# Reading the interface between a minibinder and a SprT-like protein

The target was a SprT-like domain-containing protein from unclassified Armatimonadota, possibly a single domain of it: MNIRNHTTFSVSTAIREAVLDCPAEDLTVELKYCRKGSNRYASGTYYRRTRDYEDGKLIRVRINRDNRYPVEVPFKTSEYYTKRNARGEKMIYQRRRNIRFHTPEDLILGIFLHEFSHYLDHIEGRNGRFKQTKADKFAMNVLQHLGVI

The starting design was a 79-residue minibinder: YNPGDDNDVSLQLTAKPDGSGFKITVTAKDPDEDAEDYALGRQLLAEVLAERGLDANNVTEEQADEVMIEVMRRFEAAQ

The site combined target strands, helices and loops, and was rich in lysine and arginine. The binder's N-terminal loop placed Y1 in a pocket lined by target V73, F75, I111 and H114. Its first strand paired, backbone to backbone, with target K90 and I92. Its first helix offered acidic side chains to target R129, while its second ran past target R84, T82, Y81 and Y80 toward T133 and K137.

All structures and binding outcomes here were predicted from modeled complexes, and none was measured. Each trial mutated the running best, initially the starting design, and mutations always refer to binder residues.

## The N-terminal loop

Trial 1 made N2H, at a loop asparagine that only grazed target R40 and K76. In simulations of the complex, the variant bound about as favorably as the running best, and it was not kept. The histidine hydrogen-bonded to target R40, and binder Y1 and P3 picked up target Y41, but the loop lost polar contacts with target P74, K76 and R96. The gains and losses probably offset each other.

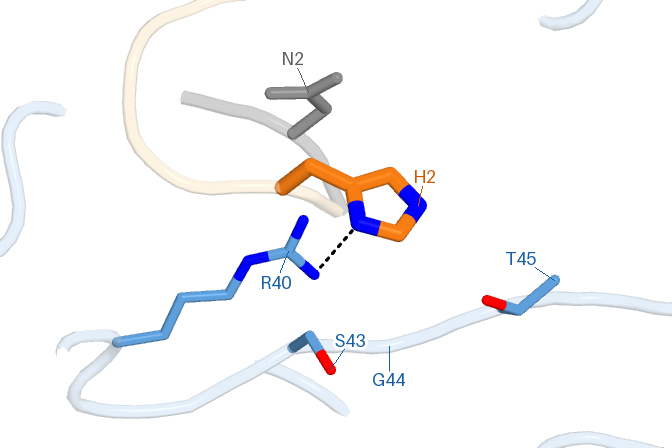
N2H beside target R40, S43, G44 and T45, with the old side chain gray, the new one orange and target residues blue. Throughout, dashed lines are the polar contacts of just the one model drawn; some don't hold up in repeat predictions, and the text doesn't count them.

## The paired strand and the helices

Trial 2 combined L13F and D65N. Strand residue L13 had paired with and rested against target K90, while D65, in the second helix, had a salt bridge to that lysine and a hydrogen bond to target T82. The pair was predicted to weaken binding greatly and was dropped. No reliable bound arrangement emerged, so new contacts could not be read. Added bulk and lost charge around the same lysine were both plausible causes.

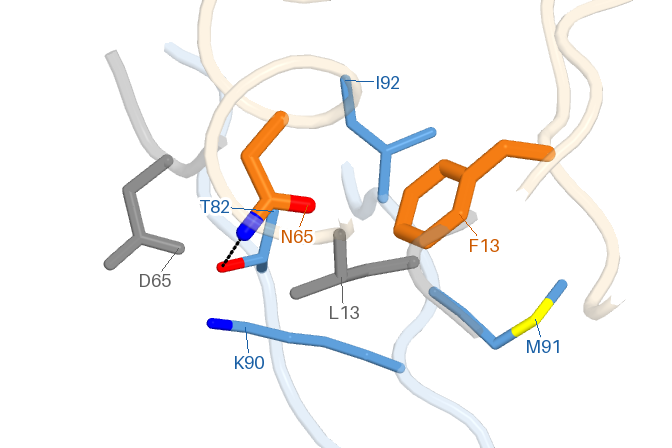
D65N and L13F with target T82, K90, M91 and I92.

Trial 3 made N7S and E76M. Loop residue N7 had brushed target Y80, Q94 and T133. E76, in the second helix, had hydrogen-bonded to target S78 and Y80 and formed a salt bridge with K137. With these mutations, predicted affinity fell sharply, and neither was kept. The serine found no lasting contact, and the methionine lay against target S78, Y80 and T133 without polar bonds. Losing those bonds may have mattered, though N7S could also have contributed.

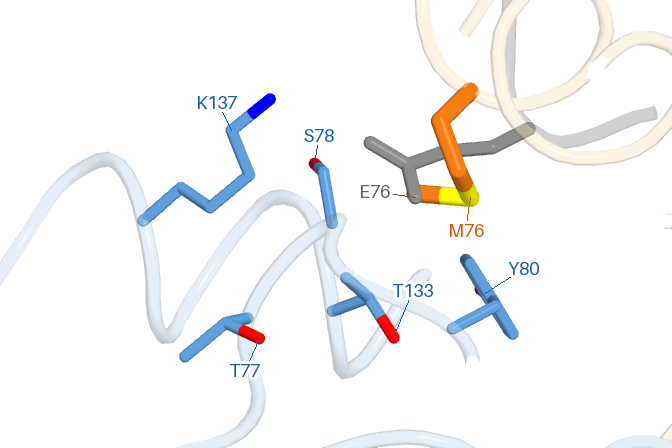
E76M among target S78, Y80, T133 and K137.

Trial 4 made Q12V and D34Y. Strand residue Q12 had leaned on target M91, and D34, in the first helix, had formed a salt bridge with target R129. In predicted binding, the pair was an improvement, and it became the running best. The valine touched target E89 and M91, the tyrosine lay against R129, and binder M68 shifted from target K90 to M91 and I92. Valine suits strands, and aromatic rings sit well against arginine, but neither mutation was tested alone.

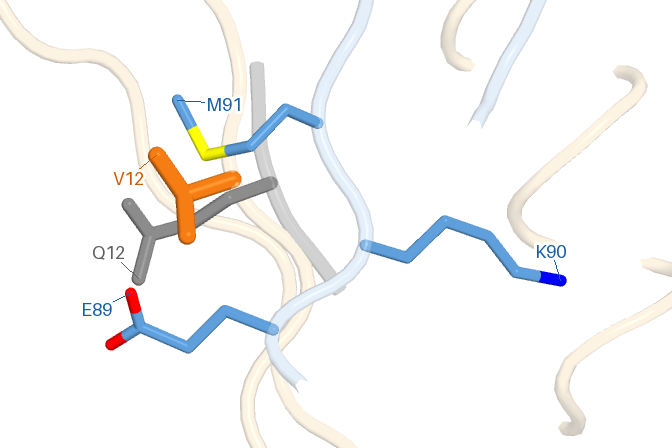
Q12V beside target E89, K90 and M91.

Trial 5 made E76Y, replacing the glutamate that bonded to target S78, Y80 and K137. In the modeled complex, the variant bound far less favorably than the running best and was discarded. The tyrosine touched target Y80 and T133 but reproduced none of the polar bonds. As with methionine, packing alone seemed insufficient here.

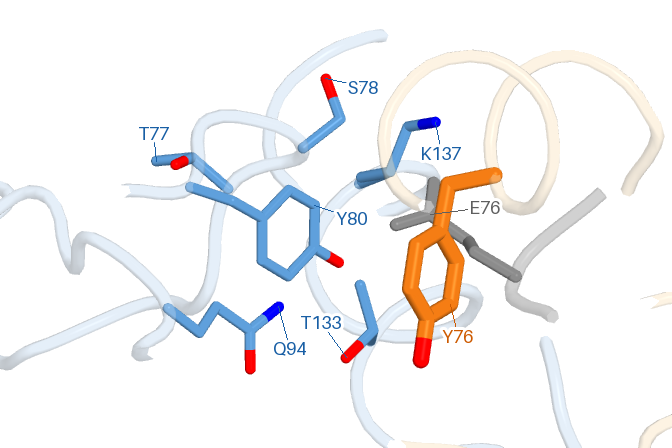
E76Y among target S78, Y80, Q94, T133 and K137.

Trial 6 made D6L and L13K. Loop residue D6 by now only skimmed target R96, while L13 still paired with target K90. The computation predicted much weaker binding, and both mutations were dropped. The leucine had no stable partner. The lysine hydrogen-bonded to the backbone of target K90, but strand pairing was lost at binder positions 11 and 13. A positive charge beside a target lysine may have unsettled the strand, although the share due to D6L was unknown.

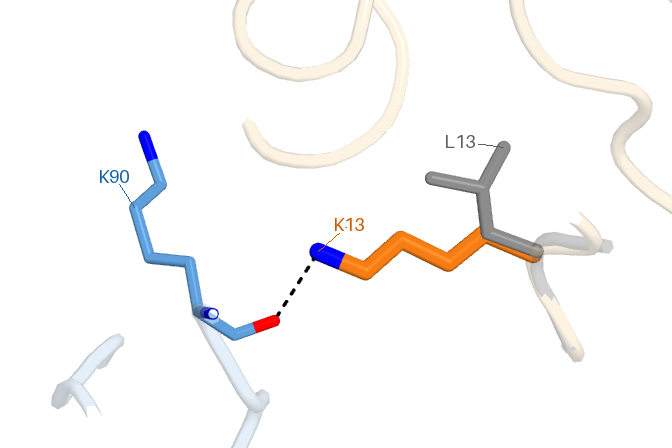
L13K near target K90, with the old binder laid onto the new pose.

Trial 7 made D8W and M68L. Loop residue D8 had formed a salt bridge with target R129, and M68, in the second helix, had nestled against target M91 and I92. Modeled affinity dropped steeply, so the running best stood. The tryptophan made no consistent contact, the leucine reached only target I92, and binder L11 lost its backbone pairing. Either the missing charge or the altered packing could have been responsible.

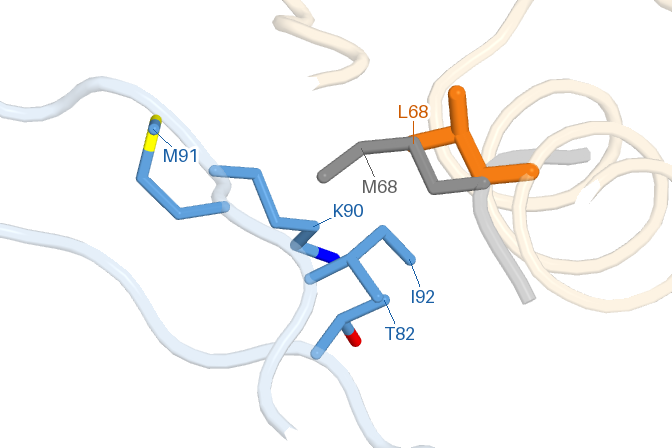
M68L with target T82, K90, M91 and I92.

## The N-terminal loop and the second helix

Trial 8 made G4D, at a loop glycine with no persistent target contact. For predicted binding, this was neither a gain nor a loss, and the glycine stayed. The aspartate formed a salt bridge with target R40, while binder I69 lost touch with target Y81. A salt bridge from a flexible loop may earn little, because both charges must give up some water and freedom of movement.

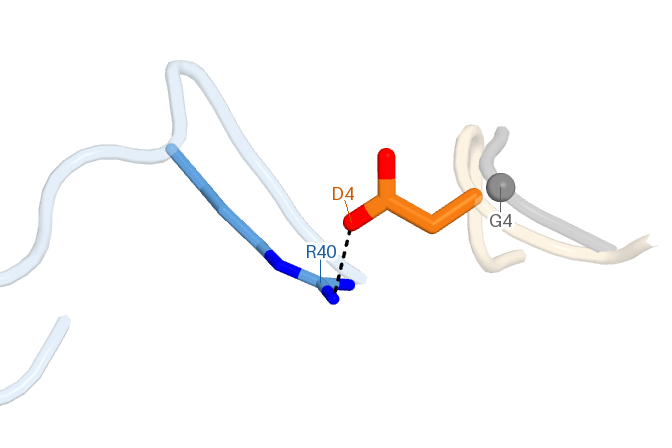
G4D beside target R40.

Trial 9 made D65T, at the aspartate that engaged target T82 and K90. In simulations, this variant bound far less favorably than the running best and was set aside. The threonine hydrogen-bonded to target K90 but lost the salt bridge and the contacts with T82. Binder D8 and D37 also lost their salt bridges to target R129. The aspartate probably helped to seat the helix, with consequences across the interface.

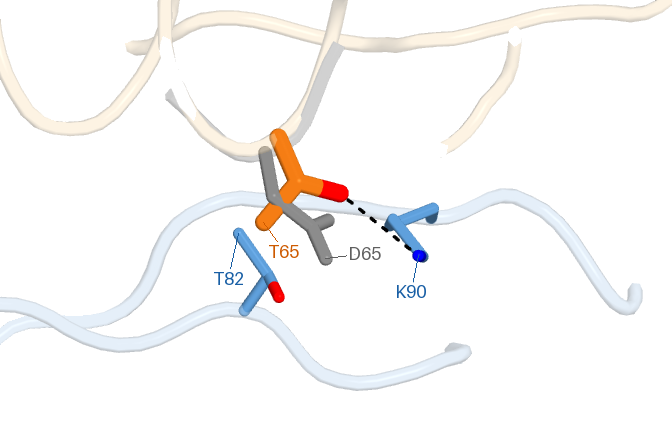
D65T with target T82 and K90.

Trial 10 made Y1W. The tyrosine had filled the pocket and hydrogen-bonded to the backbone of target P74, while its own backbone bonded to target G44 and E115. The mutation was predicted to leave binding about unchanged and was not adopted. The tryptophan kept the bonds to target G44 and E115, trading contacts with P74 and F75 for packing against Y41, S43 and G44. The pocket apparently accommodated either large aromatic.

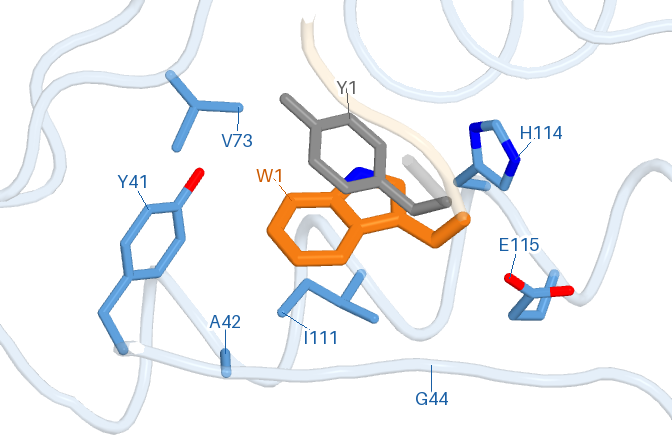
Y1W among target Y41, G44, V73, I111, H114 and E115.

Trial 11 made E76Q, again at the glutamate that bonded to target S78, Y80 and K137. Predicted affinity climbed, and this variant became the running best. The glutamine lay against target S78, Y80 and T133 and kept the hydrogen bond to Y80. Elsewhere, the backbone of binder N2, P3 and G4 gained hydrogen bonds to target K76 or R96.

The salt bridge to target K137 was evidently dispensable. Glutamate and glutamine both bonded to target Y80, whereas methionine and tyrosine did not, which suggested that this position needed a hydrogen-bonding group of suitable reach more than a charge.

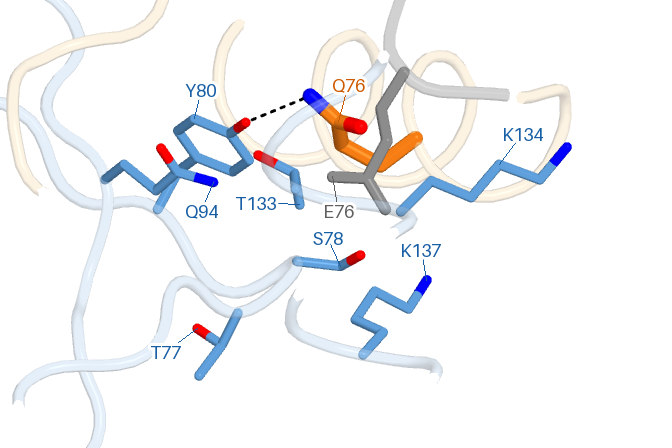
E76Q among target S78, Y80, T133, K134 and K137.

## The chain termini

Trial 12 made Y1F and P3S. Y1 had occupied the pocket and bonded to target P74, and the backbone of P3 had bonded to target R96. In computed binding, the pair was a large step backward and was dropped. The phenylalanine stayed in the pocket without the bond to target P74, the serine had no lasting contact, and binder N2 and G4 lost their bonds to target K76. Removing the hydroxyl, the proline's rigidity or both may have loosened the loop.

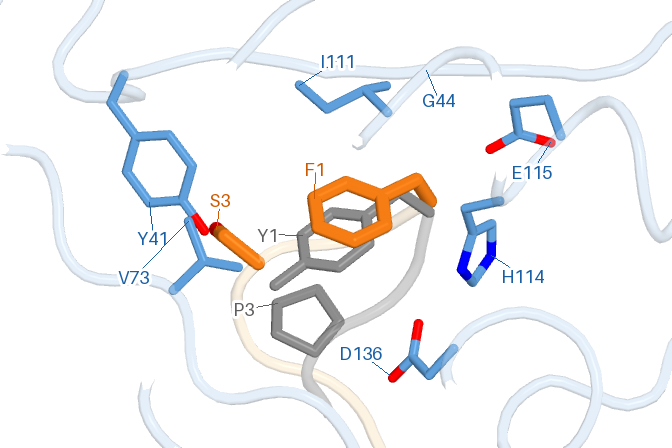
Y1F and P3S with target G44, V73, I111, H114 and E115.

Trial 13 made Q79M. This C-terminal glutamine had rested against and hydrogen-bonded to target K131, with its backbone bonded to K134. In the model, the variant bound less favorably than the running best, and the glutamine stayed. The methionine only grazed target R129 and K131, binder D37 lost its salt bridge to that lysine, and binder L11 lost its strand pairing. This charged patch likely preferred a polar partner.

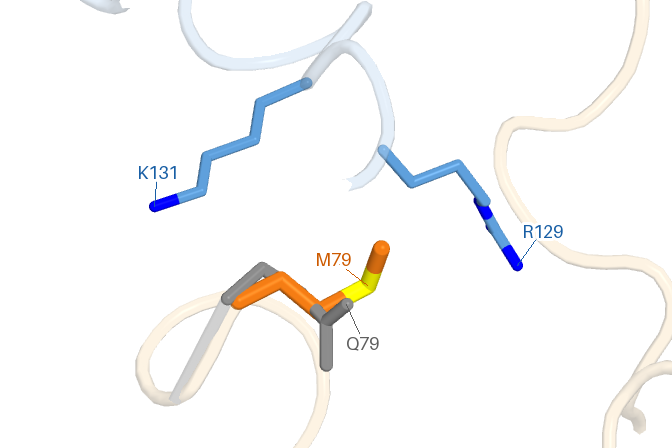
Q79M near target R129 and K131, with the old binder laid onto the new pose.

Trial 14 paired Y1F with N2H. Y1 had held the pocket, while N2 now touched target Q132 and bonded through its backbone to K76. The pair was predicted to weaken binding severely and was not kept. The phenylalanine retained the pocket packing, but the histidine merely brushed target R40 and S43 through T45. Binder P3, G4 and D5 lost bonds to target R96 or K76, suggesting a rearranged loop that this trial alone could not assign to either mutation.

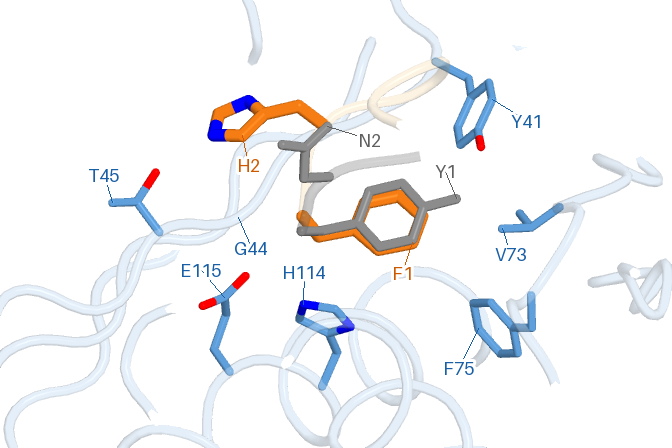
Y1F and N2H with target Y41, G44, T45, V73, F75 and H114.

Trial 15 made N2H alone, replacing the asparagine that contacted target K76 and Q132. Expected affinity fell a long way, and the running best stood. The histidine again made only glancing contacts, and binder P3 and G4 lost backbone bonds to target R96 and K76, respectively. N2H could therefore have explained trial 14 without Y1F. It had been neutral in trial 1, perhaps because the loop had not yet gained the bonds that arrived with E76Q.

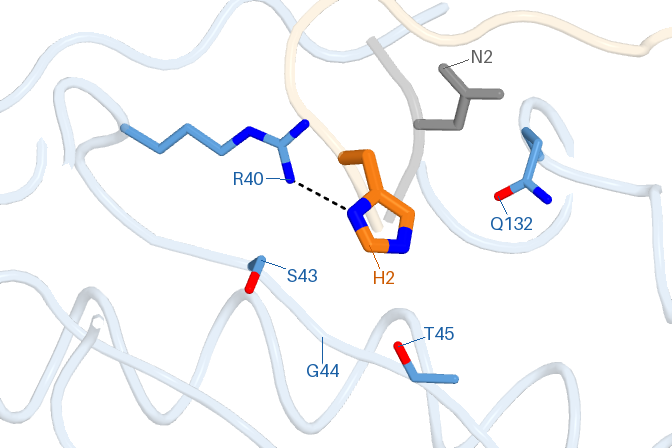
N2H near target R40, S43, G44, T45 and Q132.

## The strand's edge and the loop backbone

Trial 16 made T14K, at a strand residue with no regular target contact. In predicted binding, it was neither a gain nor a loss, and the threonine stayed. The lysine found no partner either, and other contacts were unchanged, consistent with a position outside the interface.

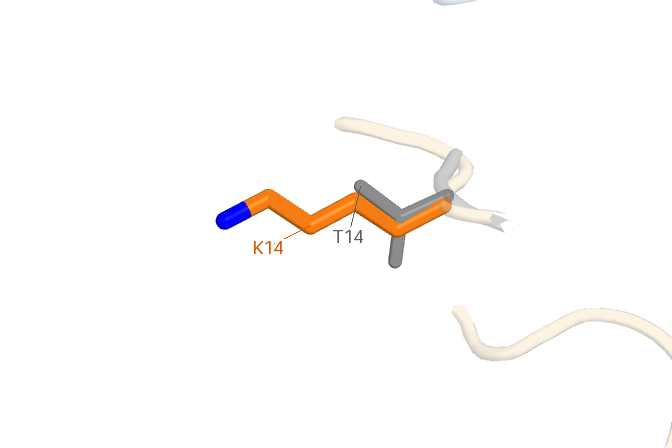
T14K, with no target residue close enough to be drawn.

Trial 17 made P3S and G4D. The backbones of both residues had bonded to target R96, and that of G4 also to target K76. In simulations, the variant bound far less favorably than the running best and was discarded. The serine hydrogen-bonded to target H114 and Q132, but the aspartate scarcely reached K76, and binder Y1 lost contacts with target G44, P74 and F75. Proline restricts a backbone and glycine permits unusual turns, so either replacement could have reshaped the loop. G4D had been neutral only before E76Q.

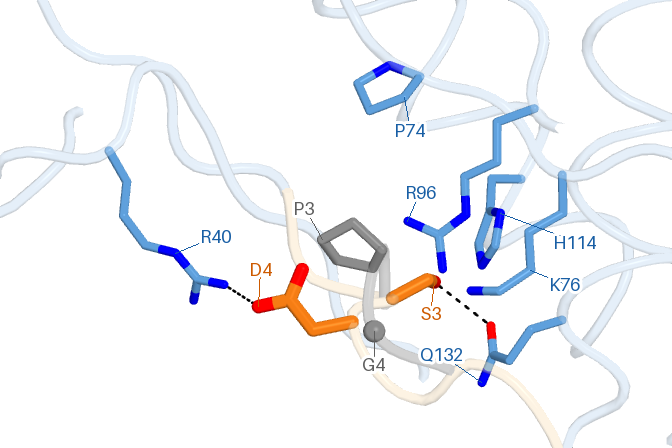
P3S and G4D with target P74, K76, R96, H114 and Q132.

## The whole interface

The overall best came from trial 11, carried Q12V, D34Y and E76Q, and was predicted to bind far better than the start: YNPGDDNDVSLVLTAKPDGSGFKITVTAKDPDEYAEDYALGRQLLAEVLAERGLDANNVTEEQADEVMIEVMRRFQAAQ

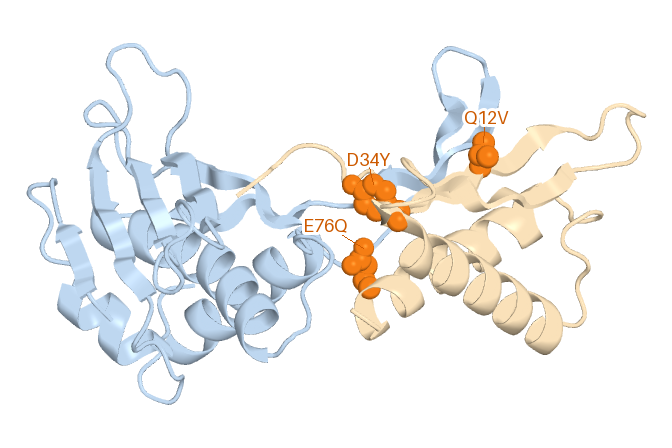
The final complex, with the target pale blue, the binder pale orange and side chains that differ from the start as orange spheres.

At the binder's N-terminus, the predictions favored a large aromatic at position 1, tyrosine or, when it was tried, tryptophan. They favored following it with N2, P3 and G4, whose backbone bonded to target K76 and R96. Along the strand, they favored nonpolar L11, V12 and L13 beside target K90 through I92, with binder M68, I69 and M72 packing nearby.

Around the target's positive charges, the preferred design had acidic D5, D6, D8, D37 and E61, along with D65, the one best supported by a single mutation. It also set Y34 against target R129, although that benefit could not be separated from V12's. Glutamine was favored at binder positions 76 and 79, hydrogen-bonding to target Y80 and K131, respectively.

The predictions argued against swapping those polar groups for bulky or greasy ones, disturbing the strand pairing, or reshaping the N-terminal loop. They also cautioned against assuming that a mutation tolerated in one design would be tolerated in its successor.